A nanobody against Dictyostelium NIP7

The starting design was a 126-residue nanobody against the 60S ribosome subunit biogenesis protein NIP7 homolog of Dictyostelium discoideum. All structures and binding effects described here were computed, not measured in a laboratory.

Target sequence: MRPMTEEESKTFFEKLIKFIGKNVTLLIQRKDEPYCFRIQKNKVYYVSEELMKRSQNIPREGLCSLGTCFGRFTKTGKFKLNITCLDYLAQYAKYKVWVKPSSEMSWMYGNNLLKAGLGRITEDTPANQGVVLFSMNDVPIGFGVTSKSTHECRKLDPQALVVYHYGDVGEYLRDEDIM

Starting nanobody: AVQLQASGGGFVQPGGSLRLSCAASGFTPYSLSSGWFRQAPGKEREFVSAINLITDDTYYADSVKGRFTISRDNSKNTVYLQMNSLRAEDTATYYCARSLELLDSPNPSESDFSVWGQGTQVTVSS

Modelled complex:
Amino acid sequence: MRPMTEEESKTFFEKLIKFIGKNVTLLIQRKDEPYCFRIQKNKVYYVSEELMKRSQNIPREGLCSLGTCFGRFTKTGKFKLNITCLDYLAQYAKYKVWVKPSSEMSWMYGNNLLKAGLGRITEDTPANQGVVLFSMNDVPIGFGVTSKSTHECRKLDPQALVVYHYGDVGEYLRDEDIM
Amino acid sequence: AVQLQASGGGFVQPGGSLRLSCAASGFTPYSLSSGWFRQAPGKEREFVSAINLITDDTYYADSVKGRFTISRDNSKNTVYLQMNSLRAEDTATYYCARSLELLDSPNPSESDFSVWGQGTQVTVSS
């Protein structure tokens, strides 16, 4: 694993801040122990600095298993977040959406969220905003990007799109992009 | 350790221009913002300009808006401050800084920046 370049860091953090905004500083400057972002084979991992030091005798393939994969760079140079970072997104995201039980399976099959499936949304959520989606029982089930703001959602037709699908916990079962 | 080197200061007549450079040497892990501050003799250090290194959003003190432009060159790990239409009141020591925080306010504080360069003197006199 190596440090990201300045260009890689910009692209990665540009995607990440879409979901967690200023809370990105809490990942970089943890209060409990030092962590860092490392890249290997176009994938970005969030790993403990202390654990990396203690595992210096472990083959580099094993070092990838010590951290959380946040996602990967595509061939076009964009960054795609992976579902494996969902717990960090859920912990730090300011903007959240709750999905009605009737729409949870549709979301888990990769479909966008429609107004009819919208249970709750955080106050003053902008359009084109990264959000974490939760069940009505407050369990994280994925992440996506809003099509409409909170205000706009109030009067939408039930078939109107409200959140674009980016990732869901069903990806663990399908083994997609999982390290 | 990261060091910031500010350069490009000097003597200039009113209405003239200068371009300040802030080059980072060593590893600069996760700098999310960069900024310029200045301090005139007998005054407190004041905010001049900042750039969010992730979004490229720029911020300016009211006193310099329209005259100063902050920019960056990722290939050289360098941030620039282009200063046009200089006035006597722009005379100060200019300091560059970097932050681990995303700056999304037009009024960043000195305390938002954790790494500071040595100053470069700008003198504007008739």
């Amino acid at each position: 694993m190596r440090p990201m370049t300045e260009e890689e860091s910009k692209t990665f953090f540009e995607k990440l801040i879409k979901f967690i905004g200023k809370n990105v500083t809490l990942l970089i400057q943890r209060k409990d122990e030092p962590y860092c972002f490392r890249i290997q084979k176009n994938k970005v991992y969030y790993v403990s600095e202390e654990l990396m030091k203690r595992s210096q005798n472990i083959p580099r393939e094993g070092l990838c298993s010590l951290g959380t994969c946040f996602g990967r760079f595509t061939k076009t140079g964009k960054f795609k977040l992976n579902i494996t970072c969902l717990d960090y997104l859920a912990q730090y995201a300011k903007y959240k959406v709750w999905v009605k039980p009737s729409s949870e399976m549709s979301w888990m099959y990769g479909n966008n969220l429609l107004k009819a499936g919208l249970g709750r949304i955080t106050e003053d959520t902008p359009a084109n905003q990264g959000v974490v989606l939760f069940s009505m029982n407050d369990v994280p089930i994925g992440f996506g990007v809003t099509s409409k703001s909170t205000h706009e959602c109030r009067k939408l037709d039930p078939q109107a799109l409200v959140v674009y699908h980016y990732g869901d916990v069903g990806e663990y079962l399908r083994d997609e992009d999982i390290m | 350790a990261v060091q910031l080197q500010a350069s490009g200061g000097g003597f200039v007549q009113p209405g003239g221009s200068l371009r300040l450079s802030c080059a980072a040497s060593g590893f600069t892990p996760y700098s999310l913002s960069s900024g310029w501050f200045r301090q005139a003799p007998g005054k407190e250090r004041e905010f001049v300009s900042a750039i969010n290194l992730i979004t490229d959003d720029t911020y300016y003190a009211d006193s310099v808006k329209g005259r100063f432009t902050i920019s960056r060159d990722n290939s050289k790990n360098t941030v620039y401050l282009q200063m046009n239409s200089l006035r006597a009141e722009d005379t100060a020591t200019y300091y560059c800084a970097r932050s681990l925080e995303l700056l999304d306010s037009p009024n960043p504080s000195e305390s938002d920046f954790s790494v500071w360069g040595q100053g470069t003197q700008v003198t504007v006199s008739s």

Numbering runs sequentially along each chain, without an antibody scheme. The nanobody sat on a largely helical surface. Its CDR1 residues Tyr30 and Leu32 covered target Phe13 and Ile28. In CDR2, Ile54 lay against a target helix and Asp56 paired with target Lys10, while CDR3 reached target Ile17, Lys22, Thr25 and Gln29. Each variant below mutated the best nanobody so far, called the parent.

Binding of the Ile54 to Gln variant was predicted to be weaker than the parent's. Isoleucine had rested against target Phe13, Glu14 and Ile17, whereas glutamine left the docking uncertain. A polar amide probably suited this largely greasy patch poorly.

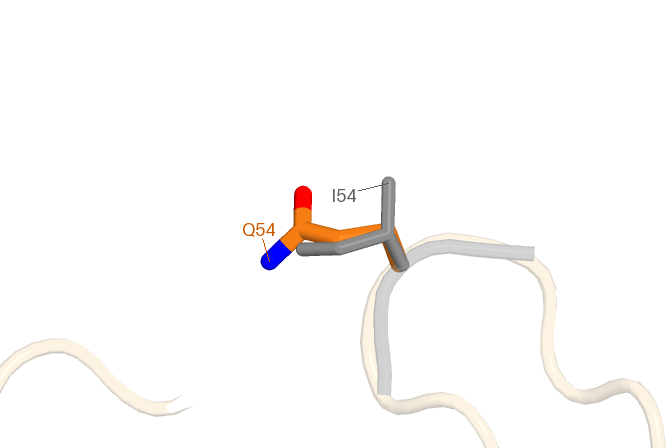
Ile54 to Gln, with the old binder overlaid on the new pose, the old side chain gray and the new orange; target residues, otherwise blue, are too distant to appear. Here and below, any dashes link polar atoms that lie close in one sampled model; the text follows the consensus of the predictions, so the two can differ.

The predicted outcome of Pro29 to Ser was a gain in binding, and this variant became the parent. Neither residue held a steady contact, and binder Arg98 lost its salt bridge to target Glu6, so the contacts did not explain the gain.

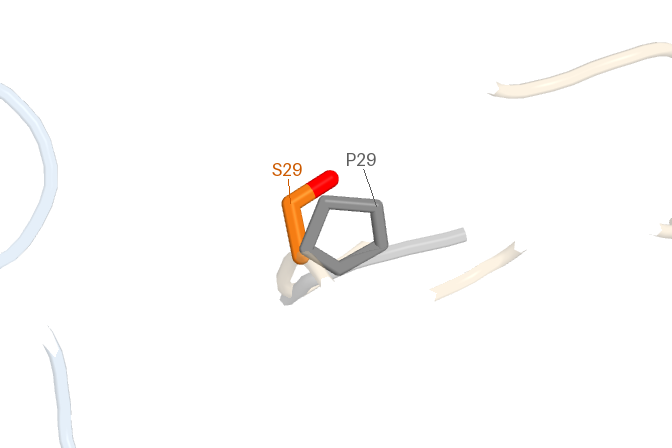
Pro29 to Ser, with no target residue near enough to draw.

With the parent as baseline, Ile54 to Asp sharply lowered predicted affinity. No reliable binding mode remained, plausibly because a carboxylate would be costly to bury beside target Phe13 and repelled by target Glu14.

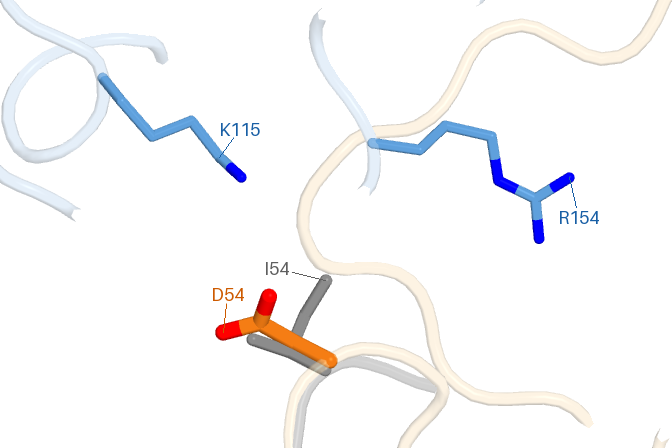
Ile54 to Asp, with the old binder overlaid on the new pose, near target Lys115 and Arg154.

Tyr30 to Ile was worth a look, because it left modelled binding about level. Isoleucine gave up tyrosine's contact with target Ile28 and its hydrogen bond to the target Phe37 backbone, but lay against target Phe13 and Phe37. Hydrophobic contact may have compensated. The parent kept tyrosine.

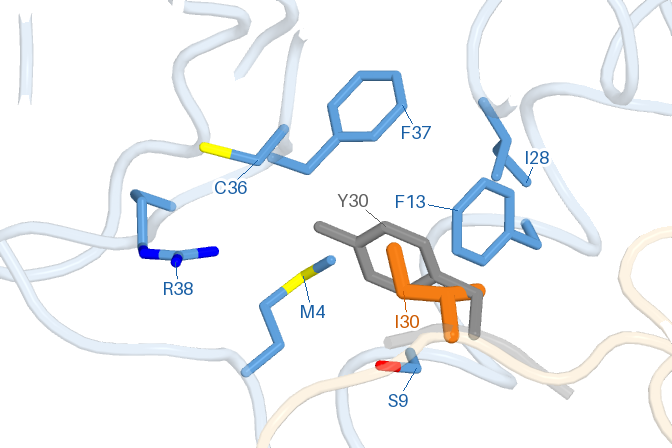
Tyr30 to Ile among target residues including Phe13, Ile28 and Phe37.

For Glu101 to Met with Asp104 to Trp, computed binding was weaker than the parent's. Methionine made fuller contact with target Thr25, while tryptophan still touched target Lys22 but could not replace aspartate's salt bridge to it. That loss was a plausible cause, though the mutations were not separated.

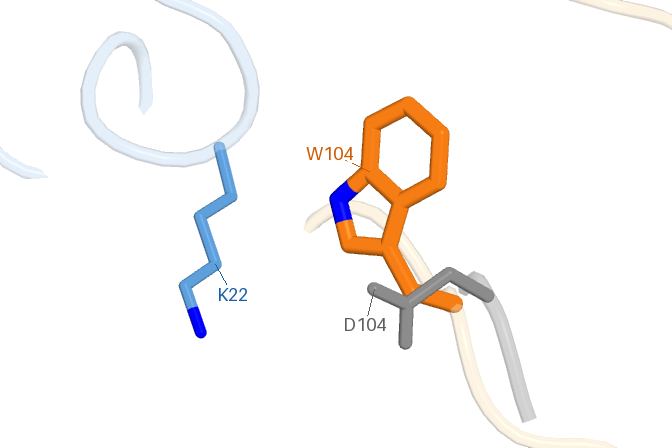
Asp104 to Trp beside target Lys22.

The outcome of Ile54 to Val was no real change in predicted binding, and the parent stood. Valine kept the backbone hydrogen bond to target Lys10 and the contacts with target Phe13, Glu14 and Ile17, so isoleucine's extra carbon seemed dispensable.

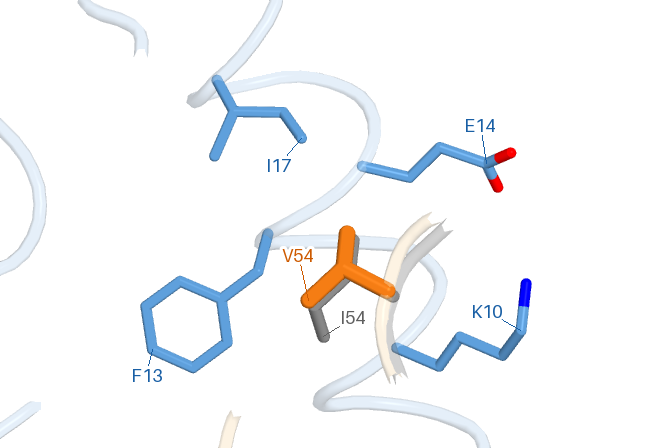
Ile54 to Val against target Lys10, Phe13, Glu14 and Ile17.

Relative to the parent, Leu32 to Tyr greatly lowered expected affinity. Leucine had leaned on target Ile28, and with tyrosine the nanobody could not be placed reliably. The ring was probably too large for that space.

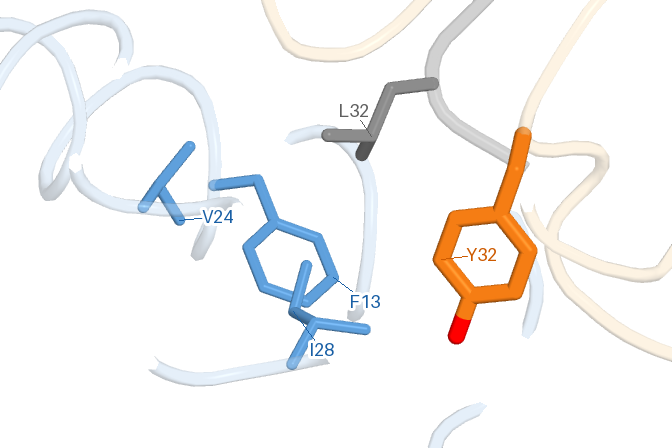
Leu32 to Tyr near target Phe13, Val24 and Ile28.

Asn52 to Asp with Asn107 to Thr deserved attention, because the pair impaired predicted binding. Neither asparagine had consistently touched the target, yet the docking became uncertain, a result the contacts left unexplained.

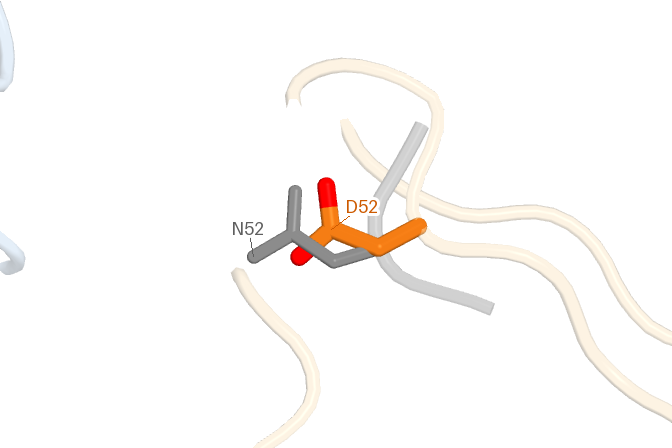
Asn52 to Asp, with no target residue within drawing range.

With Tyr30 to Asn, Ser34 to Ala and Asp104 to Thr, modelled binding was far weaker than the parent's. No dependable complex emerged. Ser34 had made no lasting contact, but the other mutations removed both the ring against target Phe13 and Ile28 and the charge paired with target Lys22. Either loss could have mattered.

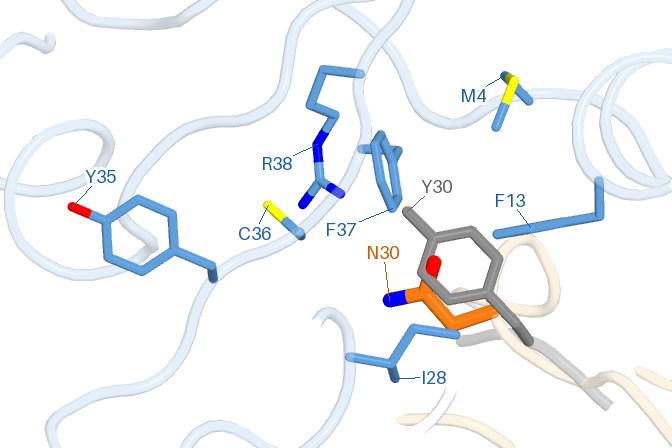
Tyr30 to Asn among target residues including Phe13, Ile28 and Phe37.

The computed outcome of Tyr30 to Ile with Leu100 to Asn was probably a loss of binding. Ile30 retained hydrophobic contacts. Asn100 touched target Ile28 and hydrogen-bonded to target Gln29, but lacked leucine's backbone hydrogen bond to target Thr25. Since Ile30 alone had been neutral, suspicion fell tentatively on Asn100.

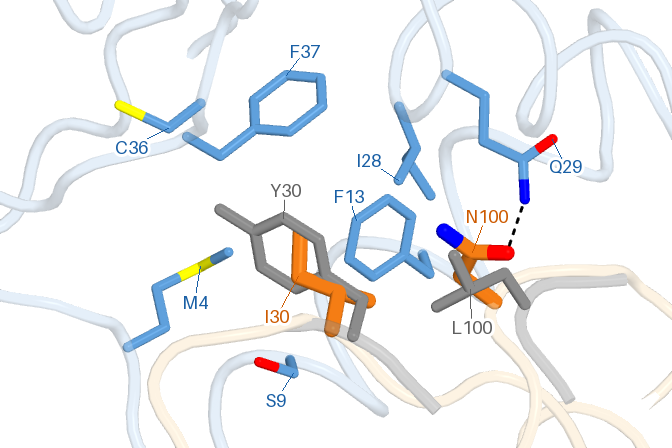
Tyr30 to Ile and Leu100 to Asn near target residues including Phe13, Ile28, Gln29 and Phe37.

Against the parent, Thr28 to Tyr, Leu53 to Tyr and Ile54 to Trp together lowered predicted affinity steeply. Of the original binder residues, only Ile54 had been firmly engaged, with Leu53 just grazing target Lys10. The variant had no convincing placement, perhaps because the large rings crowded the target helix.

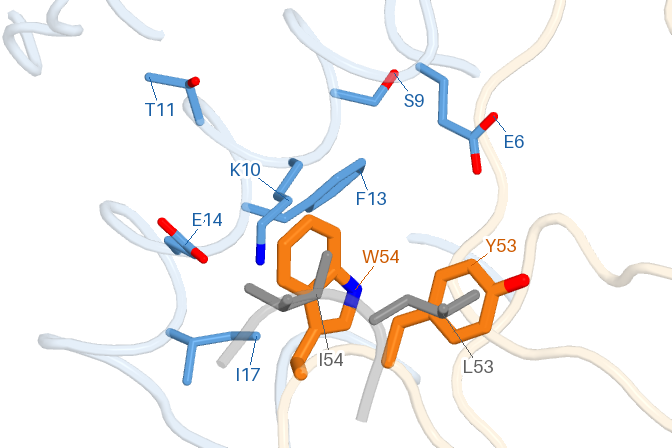
Ile54 to Trp and Leu53 to Tyr near target residues including Lys10, Phe13, Glu14 and Ile17.

Ile54 to Val, Glu101 to Leu and Ser109 to Ala were worth a look, because together they greatly improved predicted binding. All three were carried forward. Val54 preserved isoleucine's contacts, Leu101 brushed target Thr25 and Gln29 where glutamate had brushed only Thr25, and position 109 stayed unengaged. Valine alone had been neutral, which pointed to the other two or the combination, but such light contacts hardly explained so large a gain.

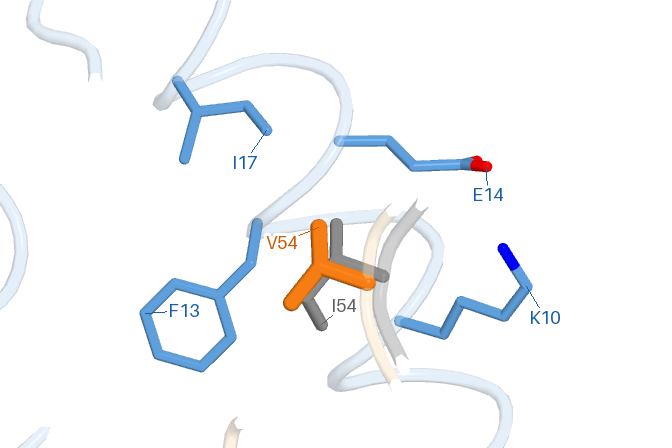
Ile54 to Val beside target Lys10, Phe13, Glu14 and Ile17.

Binding of the Leu101 to Asn variant was computed to be weaker than the new parent's. Asparagine still skimmed target Thr25 but no longer reached target Gln29. This single mutation suggested that leucine's nonpolar bulk mattered despite its slight contact.

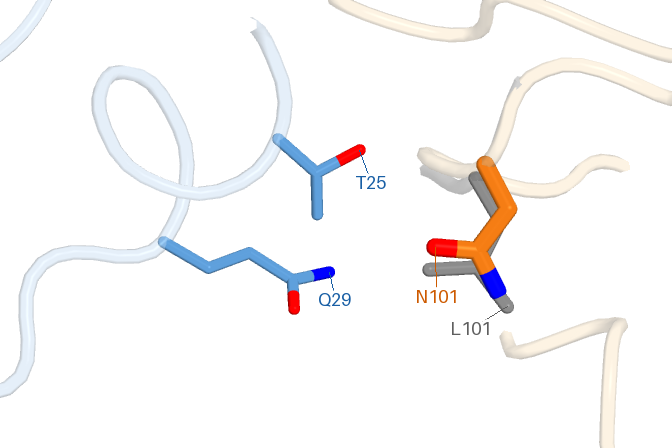
Leu101 to Asn near target Thr25 and Gln29.

The predicted outcome of Leu101 to Ala, Ala109 to Ser and Glu110 to Pro was a loss of binding. Ala101 kept leucine's glancing contacts and positions 109 and 110 remained unengaged, but binder Leu102 came away from target Ile17. A shift in CDR3 was possible, though no one mutation could be blamed.

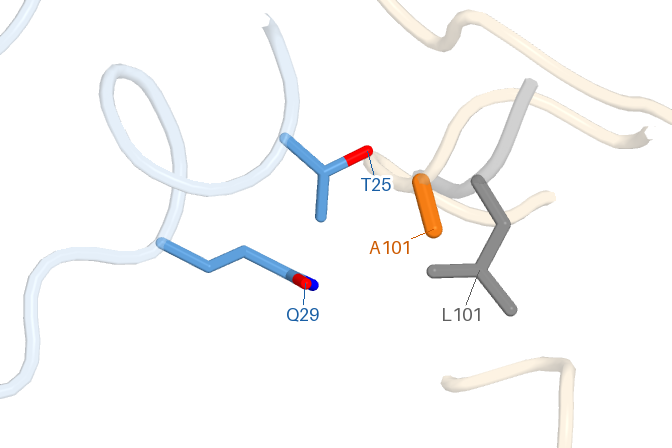
Leu101 to Ala near target Thr25 and Gln29.

With the parent as baseline, Phe27 to Ile and Leu100 to Gln raised modelled affinity, and both were kept. Ile27 met target Pro3 as phenylalanine had. Gln100 retained leucine's contacts with target Ile28 and Gln29 and added a hydrogen bond to the latter. Binder Ser29 also gained contact with target Met4 and a backbone hydrogen bond to target Ser9, while binder Tyr30 hydrogen-bonded to target Arg38. Either loop could have supplied the gain.

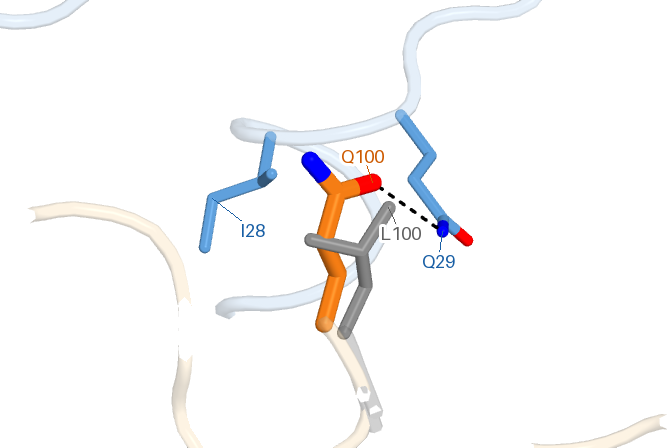
Leu100 to Gln against target Ile28 and Gln29.

Ile27 to Phe, Val54 to Tyr and Gln100 to Phe merited attention, because together they severely impaired expected binding. The docking was no longer trustworthy. Tyrosine may have overfilled valine's site by target Phe13 and Ile17, and Phe100 had no amide to offer target Gln29, but the three effects could not be disentangled.

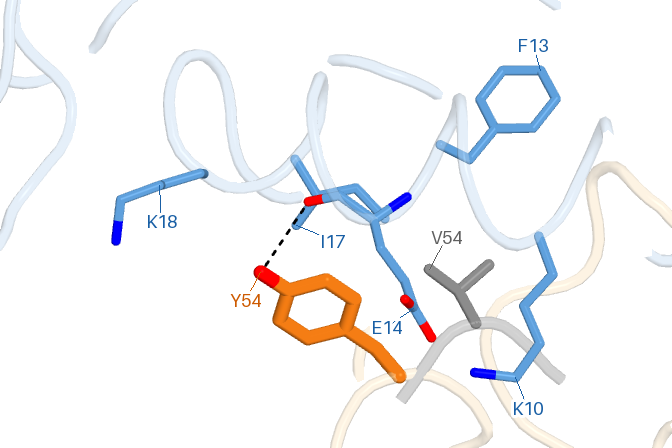
Val54 to Tyr beside target Lys10, Phe13, Glu14, Ile17 and Lys18.

For Tyr30 to Ala with Asp56 to Lys, predicted binding was far weaker than the parent's. No credible arrangement was found. Alanine removed a ring that had touched target Ile28, Cys36 and Phe37, while lysine replaced the salt bridge partner of target Lys10 with a like charge. Both plausibly contributed.

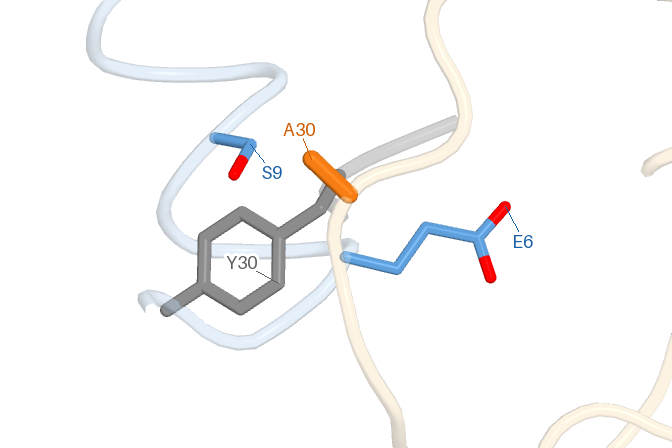
Tyr30 to Ala, with the old binder overlaid on the new pose, near target Glu6 and Ser9.

The best design overall carried Phe27 to Ile, Pro29 to Ser, Ile54 to Val, Leu100 to Gln, Glu101 to Leu and Ser109 to Ala. It was predicted to bind far better than the start, through a confidently modelled interface.

Final nanobody: AVQLQASGGGFVQPGGSLRLSCAASGITSYSLSSGWFRQAPGKEREFVSAINLVTDDTYYADSVKGRFTISRDNSKNTVYLQMNSLRAEDTATYYCARSQLLLDSPNPAESDFSVWGQGTQVTVSS

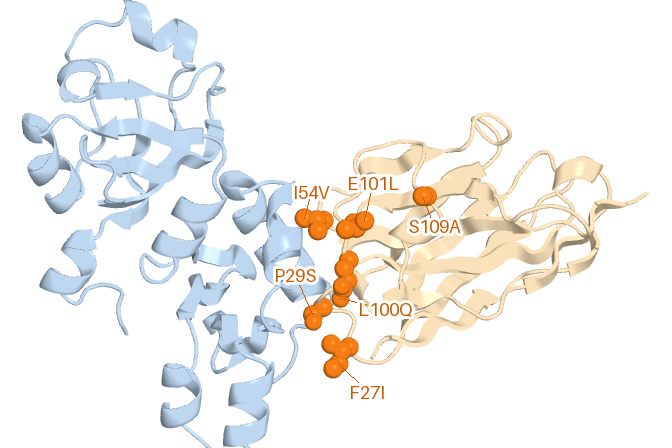
The final complex, with the target pale blue, the binder pale orange and side chains changed from the start as orange spheres.

For this target, the predictions favored closely fitted hydrophobic side chains over its Phe13, Ile17 and Ile28. On the binder, that meant valine or isoleucine at 54, leucine at 32, and tyrosine at 30, where isoleucine was tolerated. Leu102 also lay on this patch but was never varied. Around it, the favored designs kept binder Asp56 and Asp104 opposite target Lys10 and Lys22, although neither was mutated alone. The predictions also preferred serine at 29, leucine at 101, and Ile27 together with a Gln100 that hydrogen-bonded to target Gln29. They argued against polar or charged residues at binder position 54 and tyrosine at 32 and, on the weaker evidence of combined mutations, against large rings at 54, small residues at 30 and giving up either aspartate's salt bridge.